Mutating a nanobody against an ACT domain-containing protein

The target is an ACT domain-containing protein from Candidatus Micrarchaeota.

Target sequence: MKELTIFAEDRVGLLAKISNKLSEKKININYISAESIGGTAVIHLVVKDAEKVKRVLEEAGFLTAVSDVLVLKLTDRPGEMGTVAAILAFKGVNIRSVYSLEKKGKGGIFAFKVDDIKKAKEAVRSYVYTGMD

Starting nanobody, numbered sequentially like the target: QVKLEESGGGSVQAGGSLRLSCAASGHTSSNSPMGWFRQVPGKEREGVARILRGGGRTWYADSVRDRFTISQDNAKNTVYLQMNSLKLEDTAIYYCTLIPFDPDTGRVLRNVWGQGTQVTVSS

A model of the two together, with the target as the first chain:
């Protein structure tokens, strides 16, 4: 999975337009968020086929960029999020945001936005979600 | 540490043209959006034009579409606003802006703004 970042003029109905366009192409959105920075809408999507989604959105006239995101599988045990955060902190990796992508049994699949994804993957390799379970 | 330096403002008669320049210095991605806002004193800032520099996609406000053109020179880390067929209502302070974006991490930071350059259109 990768993250797309969309930059657009902040106006009413923007998220509905994006969601409808992706639905027309039968594209699943694992995560979506939006924020306004200086009058610009900044929209983050997490999807499986980021290059396909980028093409679809660019054909619809949206400005897009693709970036890596760390996808981890965590169990529903108390403190497991804290354990992962501590491992990343020990390796000097800063966590910018964490969001849920999917419930998986009693745990979940989470996206971590970090400042050094290569170092983060090495530090928490046992948690990395491969899509095989 | 990203700094923006604007130039090219001034006075022009209605129907005339101006070209604004904005040079970015410091650590920035070629994927970071750059653009122009304008503000008439006492009114809210409004977006004028924007470019996603790495992809070359552009956006224009309806009020300036077909009259203004945004372009880039990635070698100089500079964007330009060519303003043609200028109208009295285009009189404003024009601000260059950049949204810092790290494509490796997807991190987006608050806008960086230039100091502003005055554009005055007279009849």
């Amino acid at each position: 999975m990768k993250e797309l970042t969309i930059f657009a003029e902040d106006r009413v109905g923007l998220l509905a337009k994006i969601s409808n366009k992706l639905s027309e192409k039968k594209i699943n959105i694992n995560y979506i968020s939006a924020e306004s920075i200086g009058g610009t809408a900044v929209i983050h999507l997490v999807v499986k086929d980021a290059e396909k989604v980028k093409r679809v959105l660019e054909e619809a006239g949206f400005l897009t960029a693709v970036s890596d995101v760390l996808v981890l599988k965590l169990t529903d045990r108390p403190g497991e999020m804290g354990t992962v955060a501590a491992i990343l902190a020990f390796k000097g990796v800063n966590i910018r945001s964490v969001y849920s992508l999917e419930k998986k049994g009693k745990g979940g699949i989470f996206a971590f936005k970090v400042d050094d994804i290569k170092k983060a993957k090495e530090a928490v390799r046992s948690y990395v979600y491969t899509g095989m379970d | 540490q990203v700094k923006l330096e604007e130039s090219g403002g001034g006075s022009v008669q209605a129907g005339g043209s101006l070209r604004l320049s904005c040079a970015a210095s410091g650590h920035t991605s070629s994927n970071s959006p750059m653009g122009w806002f304008r503000q008439v004193p006492g009114k809210e800032r409004e977006g004028v034009a924007r470019i996603l520099r790495g992809g070359g996609r552009t956006w224009y406000a309806d009020s300036v579409r077909d009259r203004f053109t945004i372009s880039q020179d990635n070698a100089k880390n500079t964007v330009y606003l060519q303003m043609n067929s200028l109208k009295l209502e285009d009189t404003a302070i024009y601000y260059c802006t950049l949204i810092p974006f790290d494509p490796d991490t997807g991190r987006v930071l608050r806008n960086v703004w230039g100091q502003g350059t005055q554009v005055t259109v007279s009849s």

Every structure and binding change described here is computed by a model rather than measured.

With L52I/N111A installed, the nanobody is predicted to be a far superior binder. In CDR2, Leu52 rests against the target's Leu63 and Thr64, and isoleucine keeps that footing while also reaching the target's Phe7. In CDR3, the smaller Ala111 only grazes the target's Ile37, where asparagine sat snugly. Fuller hydrophobic contact around Phe7 is a plausible explanation, though either mutation could be responsible. This variant becomes the reference, the design on which further mutations are made.

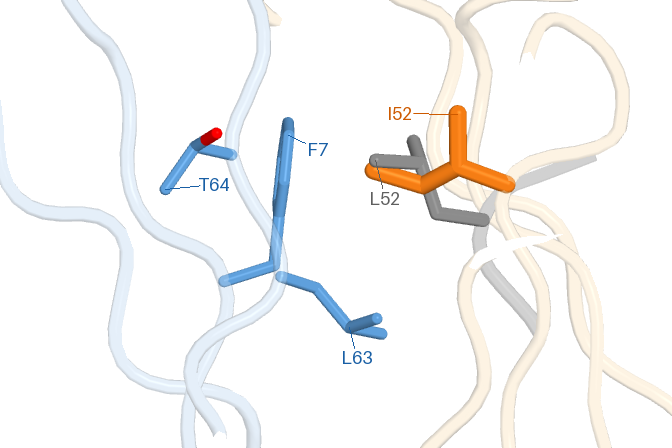
L52I beside the target's Phe7, Leu63 and Thr64, with the old side chain in gray, the new one in orange and target residues in blue. Each close-up shows one of several predicted models, with close polar atoms joined by dashes; some don't hold up in repeat predictions, and the text doesn't count them.

Against the target, P33I/T105I/V108Y is expected to perform far worse than the reference. In the reference, Pro33 of CDR1 meets the target's Phe7, while in CDR3 Thr105 lies against the target's Asp115 and Val108 against its Ile37 and Val42. The model cannot place the variant reliably. Tyrosine may be too bulky for the valine's niche, but the cause remains open.

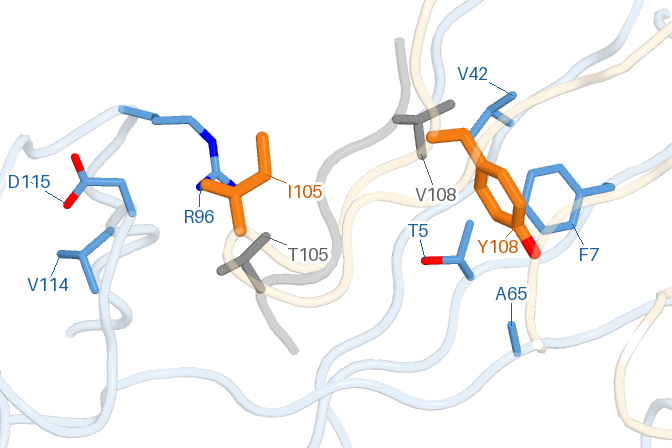
V108Y and T105I overlaid on the reference pose, near the target's Phe7, Val42, Arg96 and Asp115.

The R50Q/L109G variant is predicted to leave the nanobody less able to bind. Arg50 in CDR2 forms a salt bridge with the target's Glu9, which neutral glutamine replaces with a hydrogen bond to the target's Thr40. CDR3 position 109 brushes the target's Ile37 either way. Losing the charge pair may be the cost, although glycine could also loosen CDR3.

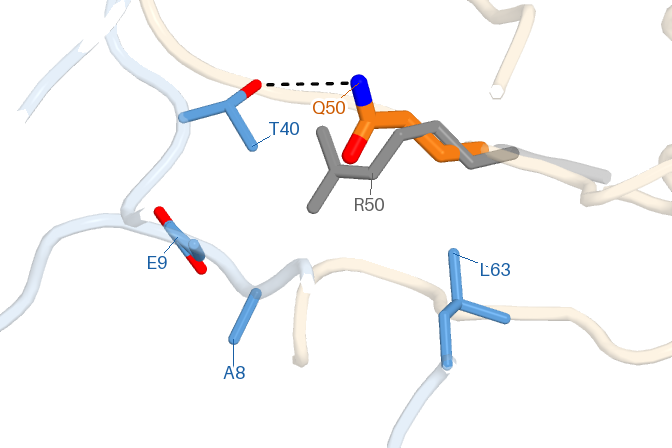
R50Q with the target's Ala8, Glu9, Thr40 and Leu63.

If I52T/R57Y/F101Y is made, the model expects much weaker binding. Thr52 loses the target's Phe7 and Thr64 and hardly reaches Leu63, from which the binder's Trp59 also parts. Tyr57 in CDR2 lacks arginine's hydrogen bond to the target's Glu58 backbone. In CDR3, Tyr101 keeps phenylalanine's contacts with the target's Thr5, Phe7 and Ala65. The clearest change is thinner hydrophobic cover around Leu63, which may explain the drop.

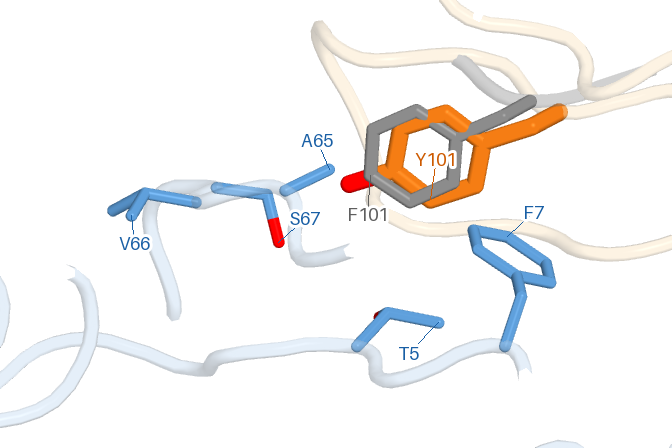
F101Y among the target's Thr5, Phe7, Ala65, Val66 and Ser67.

Taken alone, the R50T/P103Q variant may well bind far less tightly than the reference, according to the model. Threonine is too short and uncharged to reproduce Arg50's bridge to the target's Glu9. Pro103 only skims the target's Val66, Ser67 and Asp68, but its ring may help shape CDR3. No dependable complex emerges to show which loss matters more.

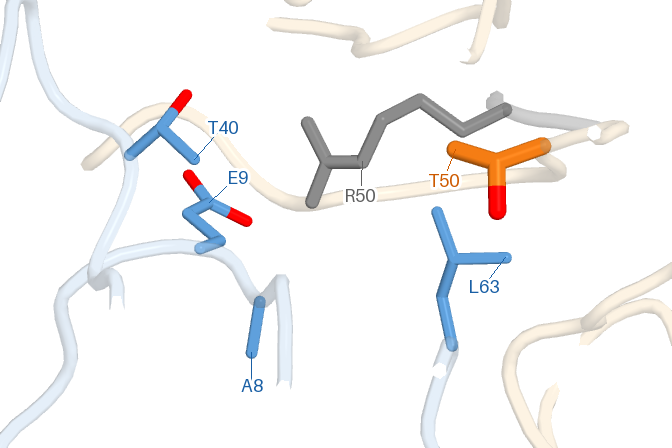
R50T near the target's Glu9, Thr40 and Leu63.

With N31D/T105L/R107S, predicted binding goes down sharply. Leu105 still lies against the target's Asp115, but the backbone hydrogen bond from this position to the target's Arg96 disappears. In CDR3, Ser107 gives up arginine's contact with Arg96, and in CDR1, Asp31 loses a faint touch on the target's Ala65. The binder's Gly106 gains a backbone hydrogen bond to the target's Lys113 and Arg50 reaches Leu63, apparently too little compensation.

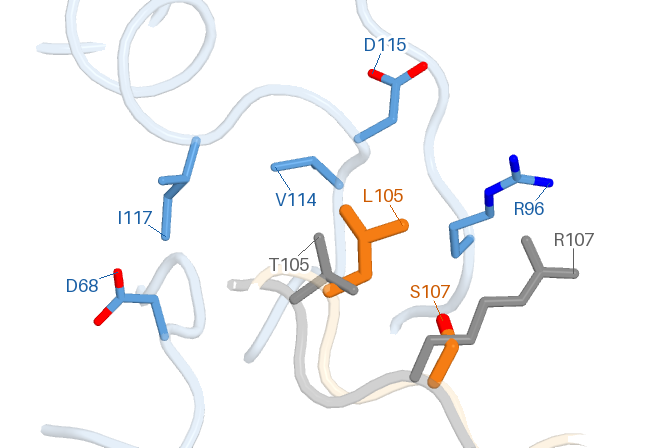
T105L and R107S facing the target's Arg96, Val114, Asp115 and Ile117.

With N31W/F101L installed, the nanobody should prove a much inferior binder, by the model's estimate, and its position on the target is uncertain. Phe101 spreads a flat ring across the strand residues Thr5, Phe7 and Ala65 of the target, a surface leucine probably covers less well. Tryptophan also adds considerable bulk where the binder's Asn31 is only at the fringe.

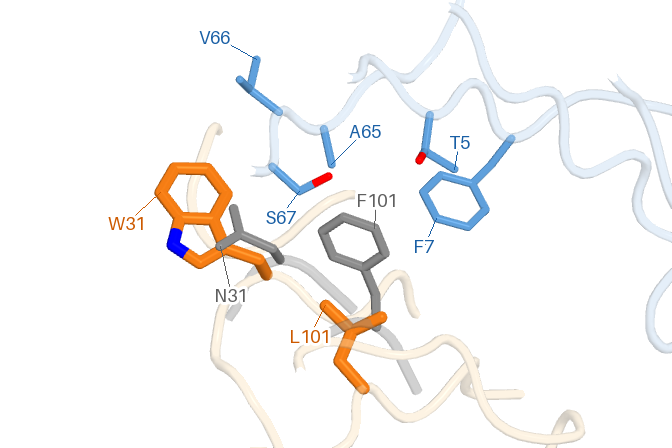
F101L and N31W overlaid on the reference pose, near the target's Thr5, Phe7 and Ala65.

Against the target, R50K/F101T is computed to fare far worse than the reference, again without a trustworthy structure. Lysine keeps the charge that pairs with the target's Glu9, but has less reach than arginine and lacks its flat, branched tip. Threonine removes the ring that meets the target's Phe7. That loss alone might suffice, so lysine's own effect is unknown.

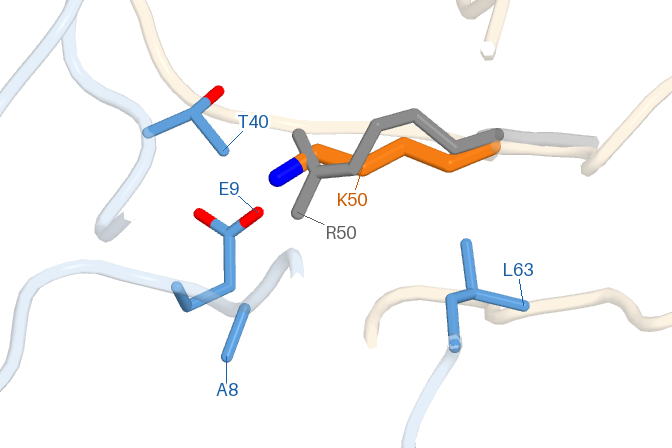
R50K overlaid on the reference pose, near the target's Glu9, Thr40 and Leu63.

The R50H/R57K/G106R variant is predicted to leave the nanobody much less able to bind, and the model finds no settled arrangement for it. Histidine is a short, mostly neutral partner for the target's Glu9, and lysine may not reproduce Arg57's bond to the Glu58 backbone. Gly106 in CDR3 sits near the target's Glu3, His44, Arg96 and Lys113, where a long, positive side chain risks crowding and repulsion.

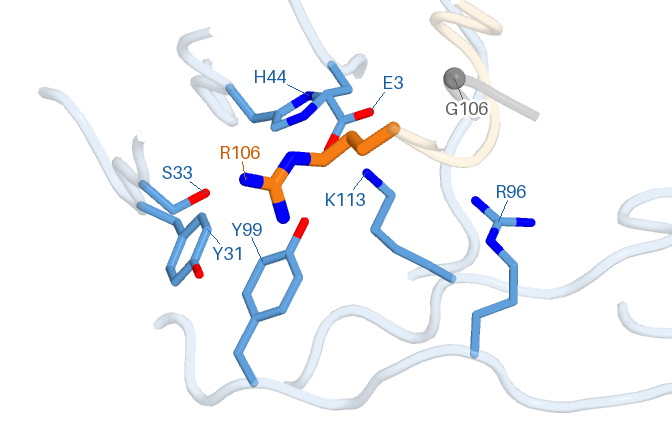
G106R overlaid on the reference pose, among target residues including Glu3, His44, Arg96 and Lys113.

If R57V/L109K is made, the nanobody is expected to bind about equally well. Val57 still leans on the target's Glu58 and Leu63 without arginine's hydrogen bond, and Lys109 skims the target's Ile37 as leucine does. This suggests that the bond is dispensable and that position 109 tolerates a charge. The reference stays unchanged.

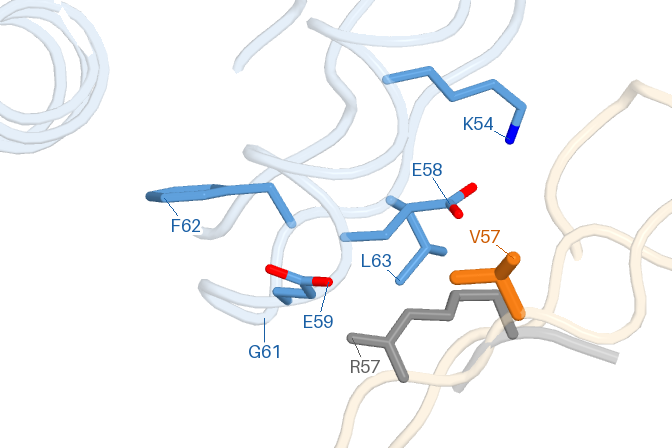
R57V beside the target's Lys54, Glu58, Glu59 and Leu63.

Taken alone, the D104L/G106Y variant is forecast to bind far less tightly than the reference. Asp104 in CDR3 has only glancing contact with the target's Asp68 and Ile117, and Gly106 likewise touches lightly. No credible complex is found, so any reason is tentative, but glycine may permit a turn or a close approach that tyrosine prevents.

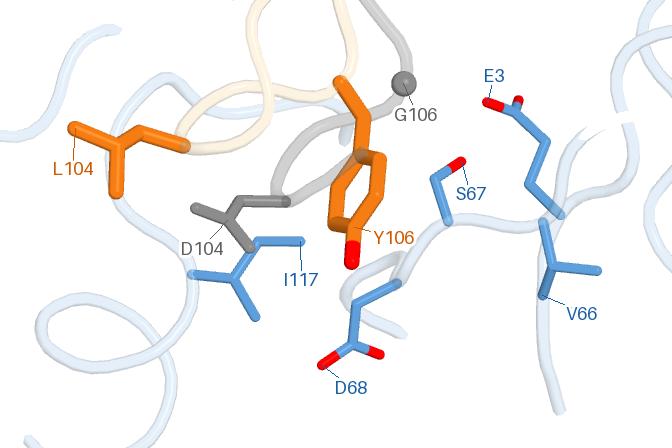
G106Y and D104L overlaid on the reference pose, near the target's Glu3, Ser67, Asp68 and Ile117.

With T58V/W59M/R107E, the computed binding goes down. Glu107 turns a meeting of like charges with the target's Arg96 into a salt bridge, and Gly106 gains a backbone hydrogen bond to the target's Lys113. In CDR2, Val58 stays marginal, while Met59 keeps the target's Leu63 but loses tryptophan's contact with Glu9. Losing the broad indole ring may outweigh the better charge match.

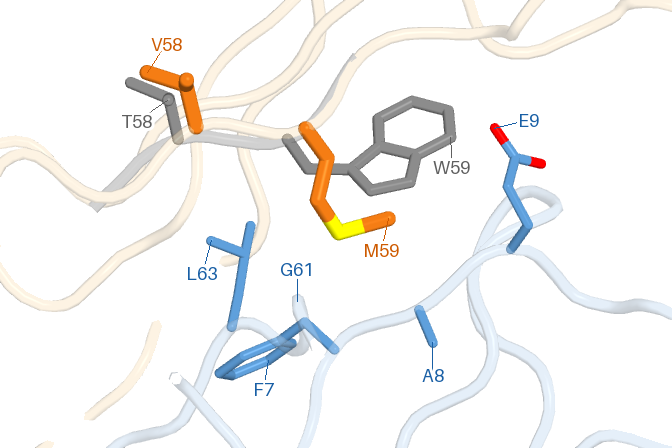
W59M and T58V near the target's Phe7, Glu9 and Leu63.

With T105N/R107D installed, the nanobody is predicted to be a superior binder. Asp107 forms a salt bridge with the target's Arg96, this time with Trp59 intact. Asn105 trades threonine's backbone hydrogen bond to Arg96 for one to the target's Lys113, bonds to the backbone of Asp115 and nestles against Ile117. The binder's Arg50 also reaches Leu63. Both new side chains appear to suit this polar patch, and the pair joins the reference.

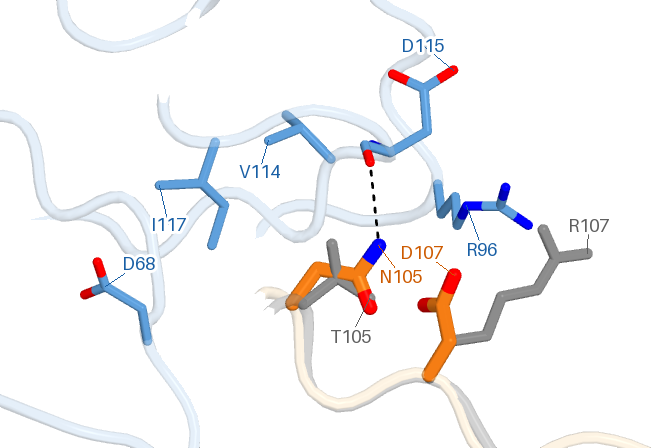
T105N and R107D with the target's Arg96, Val114, Asp115 and Ile117.

Against the target, G106Q/V108Y is expected to perform far worse than the new reference, and its placement is unreliable. Both mutations add bulk, one where Gly106 approaches the target's Ser67 and Lys113, the other where Val108 fits against Ile37 and Val42. Each position has been enlarged in an earlier losing variant, which suggests limited room without singling out either.

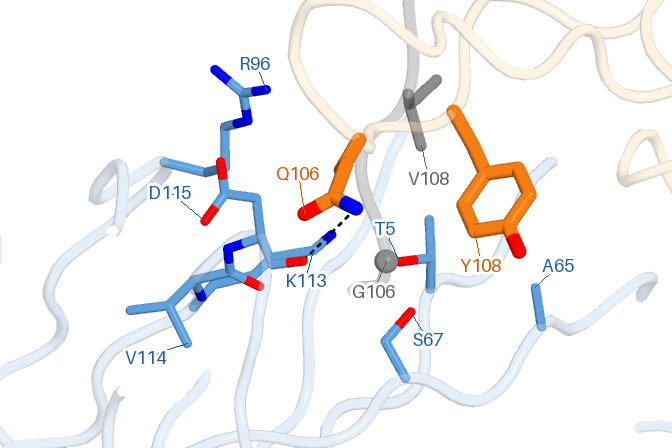
V108Y and G106Q near the target's Thr5, Ala65, Ser67, Arg96 and Lys113.

The N31D/D107Y/L109R variant is predicted to leave the nanobody better able to bind. Tyr107 gives up the salt bridge but lies across the target's Arg96, Lys113, Val114 and Asp115, with a hydrogen bond to the Asp115 backbone. Asp31 and Arg109 remain peripheral, while Arg50 loses a hydrogen bond to the target's Thr40 and Asn105 its bond to Lys113. The ring's broad contact is the likeliest gain, since aromatics sit well against long arginine and lysine side chains. All three mutations are carried forward.

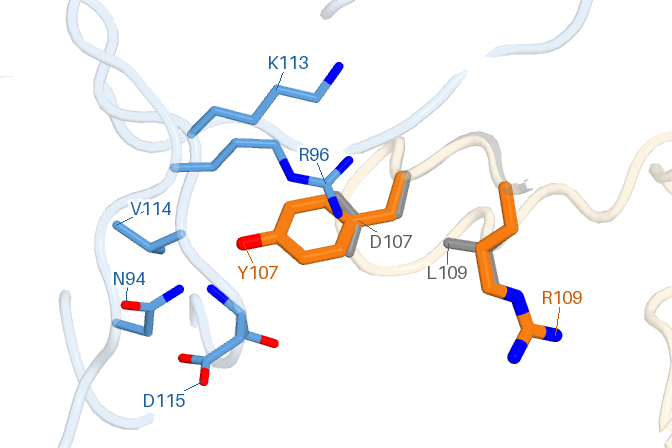
D107Y and L109R with the target's Asn94, Arg96, Lys113, Val114 and Asp115.

If P33W/Y107S/R110I is made, the model expects far weaker binding and cannot settle on a complex. Serine is too small to reproduce Tyr107's coverage, and tryptophan may crowd the spot where Pro33 meets the target's Phe7. Arg110 in CDR3 only grazes the target's Ile37, so its contacts offer little explanation. The reference is kept.

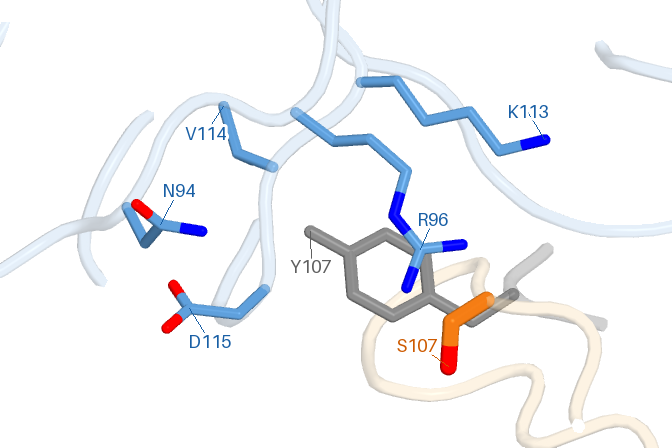
Y107S overlaid on the reference pose, near the target's Arg96, Lys113, Val114 and Asp115.

The best design overall carries N31D/L52I/T105N/R107Y/L109R/N111A relative to the start. It is predicted to bind far better than the starting nanobody, and the model is confident in its interface.

Final sequence: QVKLEESGGGSVQAGGSLRLSCAASGHTSSDSPMGWFRQVPGKEREGVARIIRGGGRTWYADSVRDRFTISQDNAKNTVYLQMNSLKLEDTAIYYCTLIPFDPDNGYVRRAVWGQGTQVTVSS

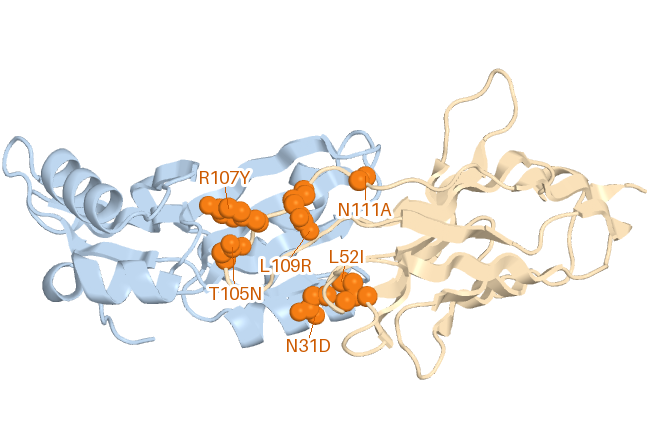
The final complex, with the target in pale blue, the binder in pale orange and side chains that differ from the start as orange spheres.

The predictions favor a binder that covers the target's Phe7 and Leu63 with hydrophobic side chains. Pro33, Ile52, Ile99 and Phe101 gather around Phe7, Ile52 and Trp59 cover Leu63, and compact Val108 fits against the target's Ile37 and Val42. Arginine looks safest at binder position 50, although it ends up against Leu63 without its bridge to Glu9, so charge may not be its whole role. Arg57 finishes in a salt bridge with the target's Glu58, yet positions 57 and 109 appear fairly tolerant.

Along the target's Arg96 and Lys113 to Ile117, the model prefers CDR3 to offer backbone hydrogen bonds and broad contact: a small polar asparagine at 105, glycine at 106 and tyrosine at 107, with aspartate there an earlier option. It disfavors variants that add bulk at 33, 106 or 108, put a greasy residue at 105 or serine at 107, make 52 polar, or replace Arg50, Trp59 or Phe101. Because every variant combines mutations, these preferences are inferred patterns rather than isolated effects.